# Substitutions in a nanobody designed against SpoVG

The target is the putative septation protein SpoVG from Eubacteriales.

Target sequence: MKVTAKIVAHLSNEGRLKAIATVCLNNEFLITGVRVVECEKGPCVFMPSRKTKSKEYRDICFPITPELHGQIKAAVLGVYHSQGEETVPAE

Starting nanobody, numbered sequentially rather than by an antibody scheme: QLQLVESGGGLVQAGGSLRLSCTASGSTNAMGWFRQGPGKEREFVASIGTKSGKTYYVDSVKGRFTISRDNAKNTLYLQMNSLKSEDTAVYYCAALTATDDDYDFHWGKGTRVTVSS

Backbone model:
């Protein structure tokens, strides 16, 4: 799976939300609304989500394998730190 | 209510230039431009962090478009040079306001840019 990411906004604020990104799978499927959030163990990557009627957030889409999960995290955090595009090789 | 008012759209010949403006009525954490061409989904064009000034561009406009912001006027600009017919679209000003770990997008009504041969 070829995974690429781009930062579309870098937020300088006092909150934990640091950036908004996109993730493209195999140059064919674009995921928007990916968040980079400062967590206690460093930056985390959250998939796009929607607020339910019970005011809980649920991911709209998400990786179901640890390999793809790792590729998405690495691609997004890579461009977040370098502020550029990073491609993760497909298996 | 955050309001975004765009201006600067119009008809221009290929190779020409336009400058879009967008004034925000309140605080933002980032601002940017999206566009929607005929029969296409809205796509990201460029963004700038309100305090950081860091900019990002879609590859197709890199080197031709320049995003900038006048913080005192709370106004976002997009300088569009070397325009191509593929740049024909409605251009939307966008702003992000952040909560602790989430965000809201705010959209302007859009300004039409038509690039003719």
């Amino acid at each position: 799976m070829k995974v690429t990411a781009k930062i579309v906004a870098h937020l300088s604020n006092e909150g934990r939300l640091k950036a908004i990104a996109t993730v493209c799978l195999n140059n064919e499927f674009l995921i928007t609304g990916v968040r980079v959030v400062e967590c206690e163990k460093g930056p985390c990557v959250f998939m796009p989500s929607r607020k339910t009627k019970s005011k809980e957030y649920r991911d709209i889409c998400f990786p179901i394998t640890p390999e793809l999960h790792g590729q998405i995290k690495a691609a997004v955090l890579g461009v977040y730190h370098s502020q550029g595009e990073e491609t993760v090789p497909a298996e | 209510q955050l309001q975004l008012v765009e201006s600067g759209g119009g008809l221009v010949q290929a190779g020409g230039s336009l400058r879009l403006s967008c004034t925000a009525s309140g605080s933002t954490n980032a601002m940017g431009w999206f566009r929607q061409g005929p029969g296409k989904e809205r796509e990201f064009v460029a963004s700038i962090g309100t305090k950081s000034g860091k900019t990002y561009y879609v590859d197709s406009v890199k080197g031709r478009f320049t995003i900038s912001r006048d913080n005192a006027k709370n106004t976002l600009y997009l300088q569009m040079n070397s325009l191509k017919s593929e740049d024909t679209a409605v251009y939307y000003c966008a702003a992000l306001t952040a909560t602790d770990d989430d965000y809201d997008f705010h959209w302007g009504k859009g300004t039409r840019v038509t690039v003719s041969s």

All structures here are modeled, and the effects on binding are estimates drawn from them that no experiment has tested.

## CDR3 and its surroundings

The first mutant, p.Tyr103Asp, is predicted to impair binding. Tyr103, in the nanobody's CDR3 loop, lies against target Leu17, Ile20 and Arg35, whereas the aspartate version has no reliable placement. A nearby arginine makes an acid look attractive, but a short, charged side chain probably cannot replace a ring beside leucine and isoleucine.

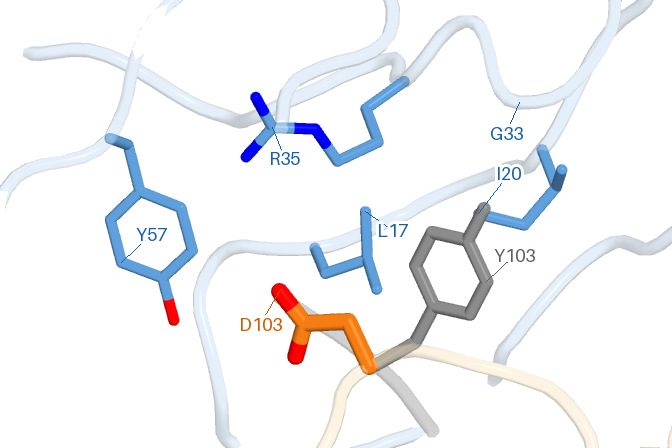
p.Tyr103Asp laid onto the earlier pose, with the old side chain gray, the new one orange, and target residues including Leu17, Ile20 and Arg35 blue. In every panel, a dashed line is a polar contact in that particular model; a bond that most other predictions lack is treated as absent in the text.

For p.Asn29Gly + p.Leu96Ile + p.Asp100Asn, the predicted effect is damaging. In the incumbent (the best design so far), CDR1's Asn29 skims target residues 10–13, Leu96 touches target Leu11, and Asp100 forms a salt bridge with target Arg16 and backbone hydrogen bonds with Arg16 and Leu17. The mutant's binding mode is uncertain, and no single substitution can be blamed.

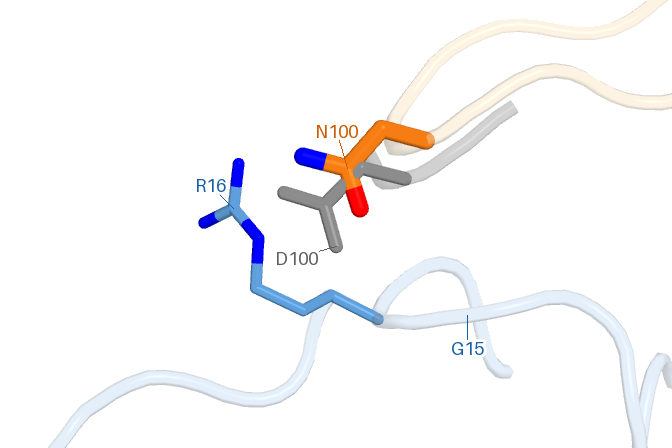
p.Asp100Asn beside target Gly15 and Arg16.

p.Asp100Arg + p.Tyr103Arg is predicted to be damaging. The nanobody gives up the acid paired with target Arg16 and the ring beside target Arg35, and no convincing complex emerges. Repulsion between the new arginines and the target's own is a plausible cause.

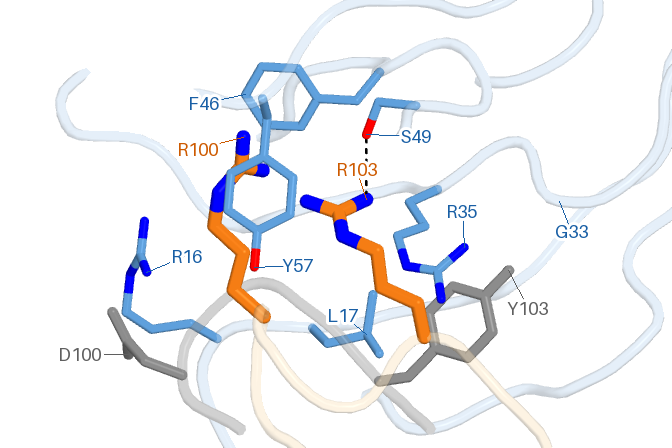
p.Asp100Arg + p.Tyr103Arg with target Arg16, Leu17, Arg35 and Tyr57.

Combining p.Tyr56Leu + p.Asp102Tyr is predicted to improve binding, and this mutant becomes the incumbent. Just past CDR2, Tyr56 touched target Ile7, His10 and Gln83, while Leu56 follows the target strand continuously from Ile7 to His10. In CDR3, Tyr102 rests against target Arg35 and Tyr57, replacing the aspartate's salt bridge and hydrogen bond.

Elsewhere, nanobody Lys51, Lys54 and Leu96 gain contacts with target Glu14, Gln83 and Ile20 respectively, while Asp100 loses its salt bridge and backbone pairing. Better packing may outweigh the lost polar bonds, though the two substitutions' shares cannot be separated.

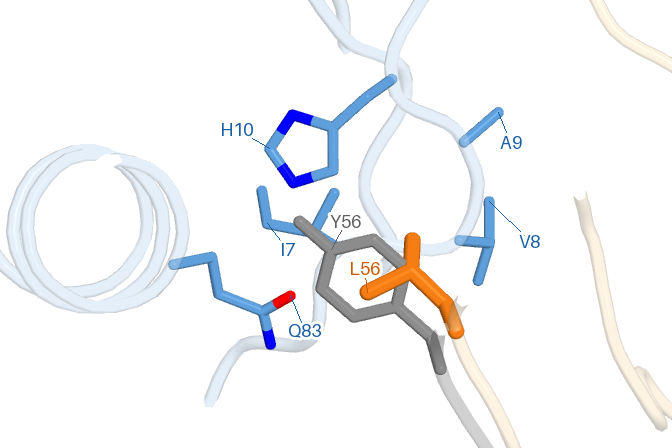
p.Tyr56Leu with target Ile7 through His10 and Gln83.

## The loops facing target Leu11 and Arg35

p.Asn29Met + p.Asp101Phe is predicted to impair binding severely. The incumbent's Asn29 sits against target Leu11, and its Asp101 pairs with target Arg16, touches Val37 and hydrogen-bonds through its backbone to Arg35. With larger, nonpolar residues at both positions, the nanobody cannot be placed with confidence. Crowding or the lost charge could be responsible.

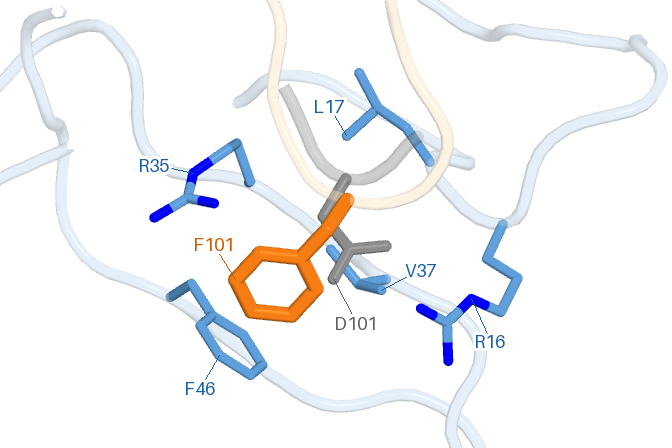
p.Asp101Phe among target Arg16, Arg35, Val37 and Phe46.

The prediction for p.Gly49Ser + p.Tyr102Gly is strongly damaging. Gly49 in CDR2 only grazes target His10, whereas Tyr102 covers target Arg35 and Tyr57. The mutant yields no dependable complex. Glycine at 102 removes the ring and may loosen CDR3, but this pair does not isolate that effect.

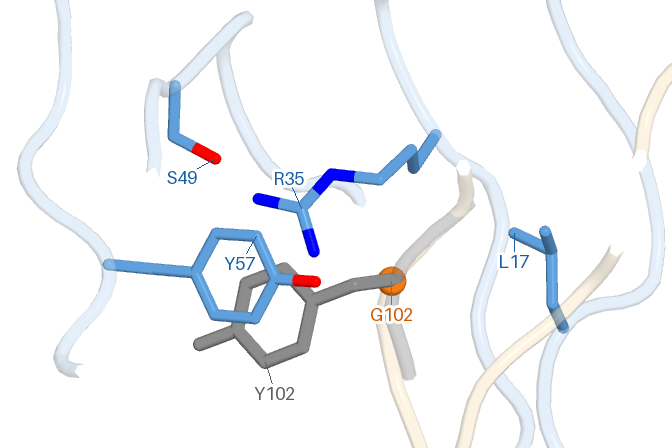
p.Tyr102Gly near target Leu17, Arg35 and Tyr57.

On its own, p.Asn29Arg is predicted to be highly damaging. The nanobody's compact amide fits against target Leu11, and with arginine there is no settled binding mode. The site probably has little room for a long, charged side chain.

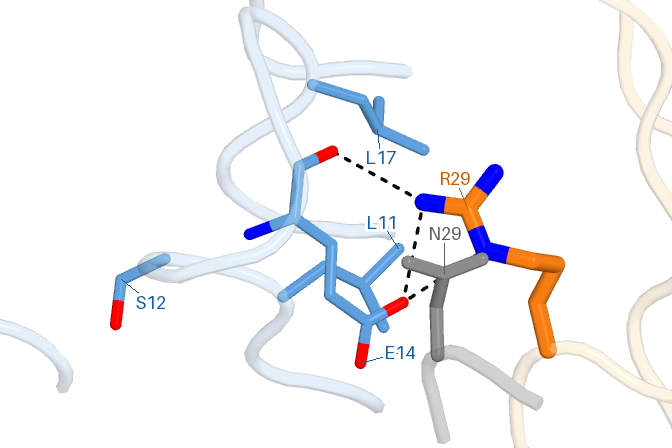
p.Asn29Arg with target Leu11, Ser12, Glu14 and Leu17.

With p.Ala98His + p.Asp100Met, binding is expected to be greatly impaired. Both CDR3 positions are peripheral in the incumbent: Ala98 brushes target Leu11 and Leu17, and Asp100 brushes target Arg16 and Leu17. Such light contacts do not explain why the mutant lacks a reliable placement.

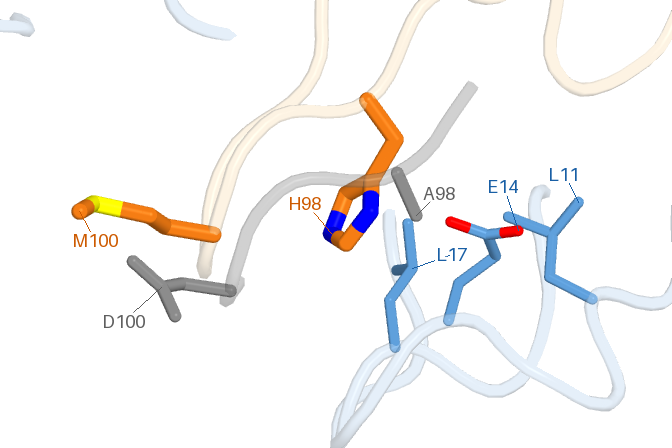
p.Ala98His + p.Asp100Met near target Leu11, Glu14 and Leu17.

The CDR2 substitution p.Lys54Arg is predicted to be tolerated, with essentially no change, so the incumbent keeps lysine. Either residue leans on target His10 and hydrogen-bonds to the backbone of target Gln83, as suits an exchange between long, positive side chains.

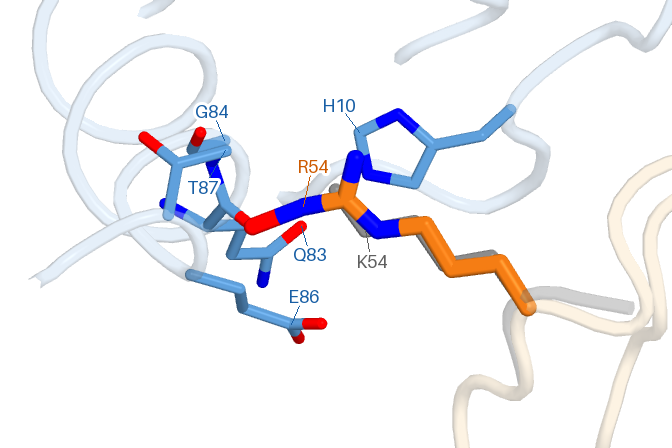
p.Lys54Arg beside target His10, Gln83 and Gly84.

p.Ser47Pro + p.Asp101Trp is predicted to be severely damaging. Ser47, just before CDR2, hydrogen-bonds to the backbone of target Val8, and Asp101 forms a salt bridge with target Arg16. Proline lacks the hydroxyl and can distort a strand, while tryptophan swaps charge for bulk. Either might explain why the modeled complex becomes uncertain.

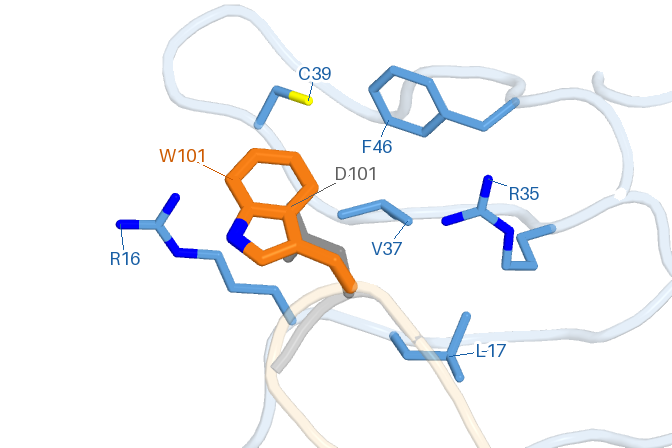
p.Asp101Trp among target Arg16, Arg35, Val37 and Phe46.

A large impairment is predicted for p.Tyr102Trp + p.Tyr103Leu. The incumbent's tyrosines both touch target Arg35, with 102 also reaching target Tyr57 and 103 reaching target Leu17 and Ile20. The mutant has no trustworthy placement, which suggests that this patch needs particular shapes as well as hydrophobicity.

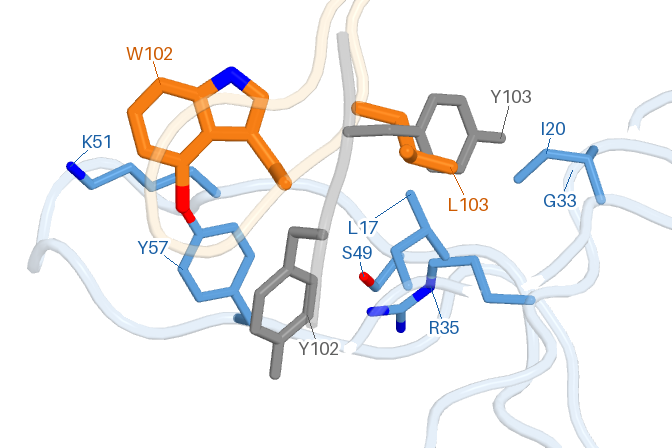
p.Tyr102Trp + p.Tyr103Leu with target Leu17, Ile20, Arg35 and Tyr57.

## CDR2 and CDR3 around the target's His10 strand

p.Gly49Ser + p.Lys54Arg + p.Tyr103Phe is predicted to be strongly advantageous, and all three substitutions pass into the incumbent. Ser49 extends glycine's faint contact with target His10 to Leu11 and Ser12. Arg54 now hydrogen-bonds to target His10 and to the backbone of Gly84 instead of Gln83, and reaches Val88. Phe103 keeps the tyrosine's partners and adds target Gly33, so the hydroxyl appears dispensable.

Since Arg54 alone was neutral, the gain presumably needs another member of the trio. Ser49's presence here also points toward Gly102 as the problem in their earlier pairing.

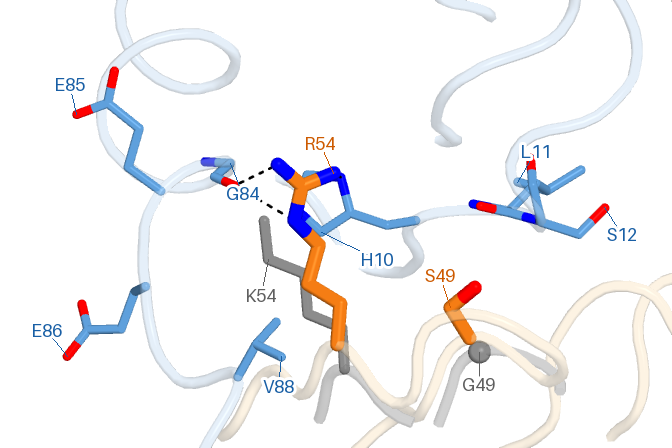
p.Gly49Ser + p.Lys54Arg with target His10, Ser12, Gly84 and Val88.

The mutant p.Lys51His + p.Leu96Met is predicted to impair binding sharply. In the incumbent, CDR2's Lys51 touches target Ser12 and forms a salt bridge with Glu14, while Leu96 meets target Ile20. Histidine is shorter than lysine and mostly neutral, and methionine is more flexible than leucine. Without a credible modeled complex, either remains a suspect.

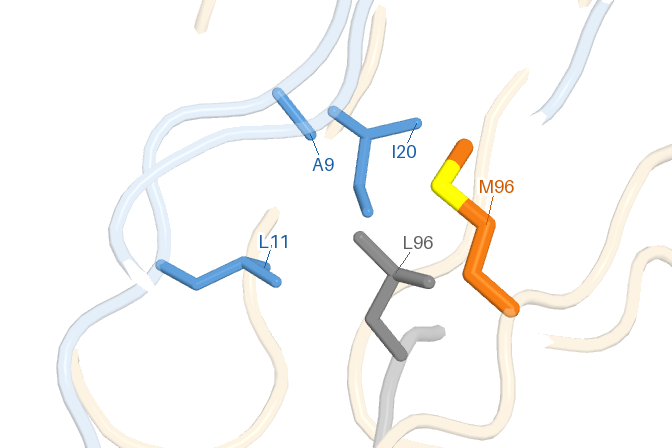
p.Leu96Met near target Ala9, Leu11 and Ile20.

Taken alone, p.Leu96Ile is predicted to improve binding greatly and is carried forward. This side chain at the base of CDR3 shifts from target Ile20 to Leu11, and nanobody Asn29, Ser49 and Thr50 all gain hydrogen bonds to target Ser12. The β-branched isoleucine may seat that stretch of the target more snugly against CDR1 and CDR2. The same substitution belonged to a damaging triple earlier, so a combined result can be a poor guide to its parts.

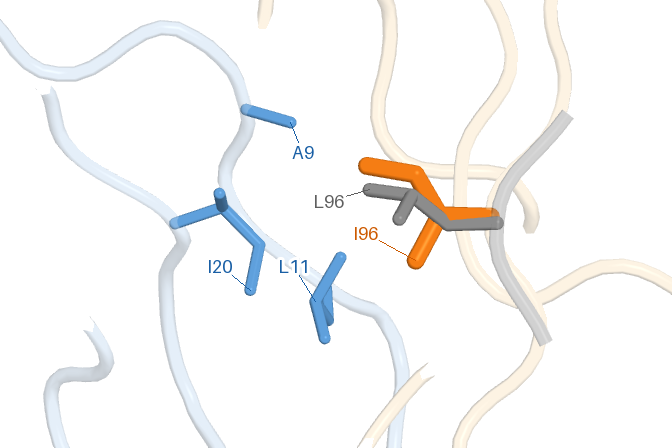
p.Leu96Ile near target Ala9, Leu11 and Ile20.

For p.Ser47Gly + p.Ile96Glu + p.Tyr102Phe, the modeled effect is very damaging. The nanobody loses the serine that bonds to target Val8 and touches Ala9, puts a charge where isoleucine met target Leu11, and drops the hydroxyl from the ring on target Arg35 and Tyr57. No clear binding mode remains. Glutamate in a hydrophobic spot is a likely liability, but it is not tested alone.

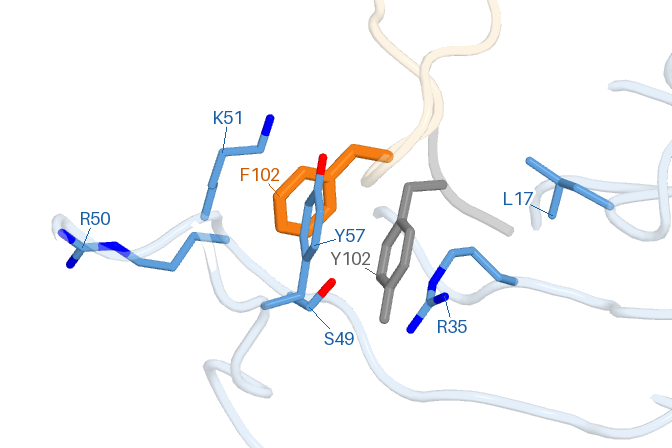
p.Tyr102Phe laid onto the earlier pose, with target Leu17, Arg35 and Tyr57.

## The target loop from Ser12 to Arg16

p.Ser49Thr + p.Leu56Pro + p.Tyr102Asn is predicted to impair binding heavily. Nanobody Thr49 touches target His10 and Leu11 but lacks serine's hydrogen bonds to His10 and Ser12. Pro56 keeps only His10 of the target strand, and Asn29 loses its hold on target Leu11 and Ser12.

Asn102 stays against target Arg35 and Tyr57 and adds a hydrogen bond to the target's own Ser49, while nanobody Asp100 re-engages target Arg16. These CDR3 gains apparently cannot offset the losses along the strand.

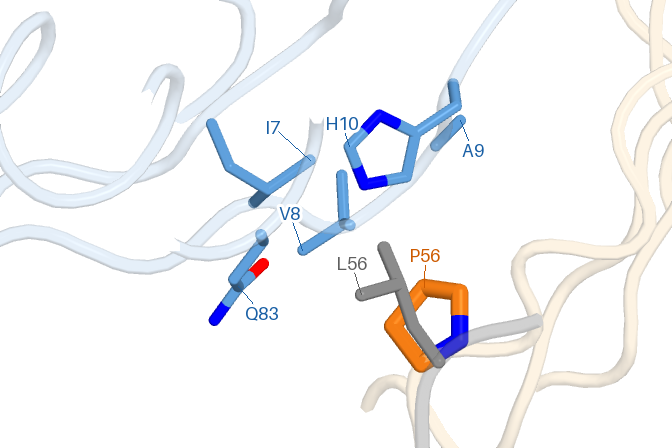
p.Leu56Pro with target Ile7 through His10 and Gln83.

The pair p.Arg54Ser + p.Asp101Tyr is predicted to be tolerated, with no clear change, and the incumbent stays. Ser54 only just reaches target His10, against which arginine rested. Tyr101 loses the salt bridge to target Arg16 but still touches Arg16 and Val37, keeps the backbone bond to Arg35 and adds Phe46. Nanobody Thr99 and Asp100 gain hydrogen bonds to target Asn13 and Arg16 respectively.

Gains and losses may cancel. The earlier setbacks with rings at 101 therefore cannot simply be attributed to the missing charge.

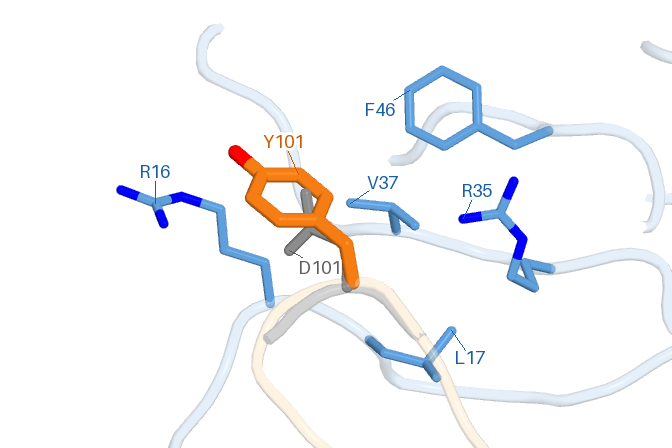
p.Asp101Tyr among target Arg16, Arg35, Val37 and Phe46.

By itself, p.Ser49Thr is predicted to be strongly damaging. Threonine lies against target His10, Leu11 and Ser12 without making serine's hydrogen bonds, and nanobody Asn29 again loses its contacts with target Leu11 and Ser12. The extra methyl group probably disrupts a tight polar junction, which could account for much of the damage in the triple containing Thr49.

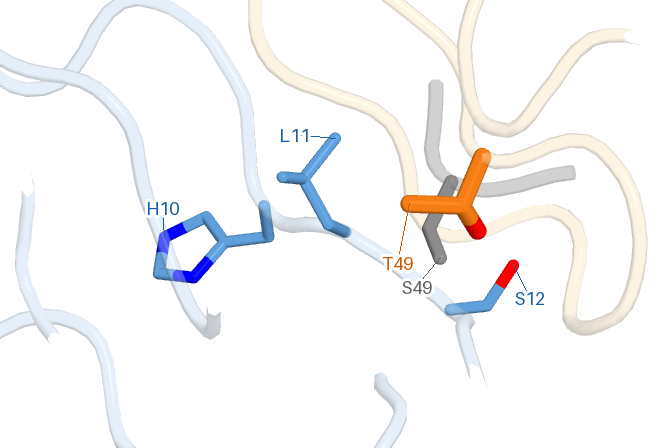
p.Ser49Thr beside target His10, Leu11 and Ser12.

## The interface as a whole

The best design is p.Gly49Ser + p.Lys54Arg + p.Tyr56Leu + p.Leu96Ile + p.Asp102Tyr + p.Tyr103Phe. It is predicted to bind far better than the starting nanobody, and its interface is modeled with confidence.

Final sequence: QLQLVESGGGLVQAGGSLRLSCTASGSTNAMGWFRQGPGKEREFVASISTKSGRTLYVDSVKGRFTISRDNAKNTLYLQMNSLKSEDTAVYYCAAITATDDYFDFHWGKGTRVTVSS

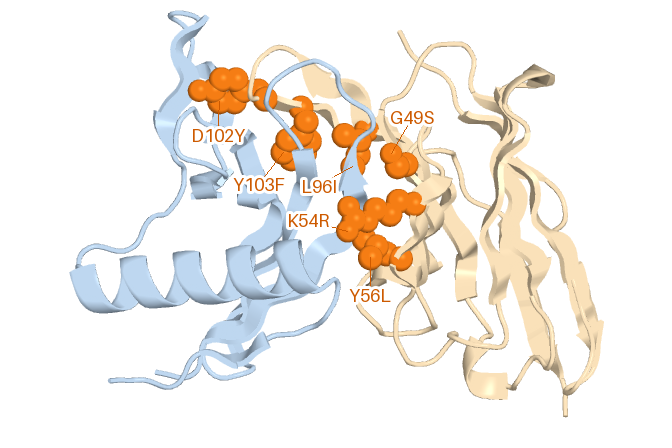
The final complex, with the target pale blue, the nanobody pale orange and the side chains that differ from the start as orange spheres.

The predictions favor a binder that closely follows the target from Ile7 to Ser12. Nanobody Phe44, Leu56 and Ile96 supply hydrophobic packing, and Ser47 bonds to the strand's backbone. Target Ser12 is held by nanobody Asn29, Ser49 and the backbone of residues 50–52. Single substitutions give the firmest preferences: isoleucine over leucine at 96, serine over threonine at 49, and asparagine over arginine at 29.

Around target Arg35, the favored arrangement has aromatic rings at nanobody 102 and 103, with tyrosine toward target Tyr57 and phenylalanine toward target Leu17 and Ile20, although both arrived alongside other substitutions. Nanobody positions 54 and 101 look more permissive, and either aspartate or tyrosine at 101 preserves the backbone bond to target Arg35.

The predictions argue against extra bulk at nanobody 29 or 49 and an acid at 103. On the weaker evidence of combined mutants, they also disfavor proline at 47 or 56, glutamate at 96, arginine at 100 or 103, and small residues at 102. Overall, they favor close packing and intact hydrogen bonds around target Ser12 over additional salt bridges.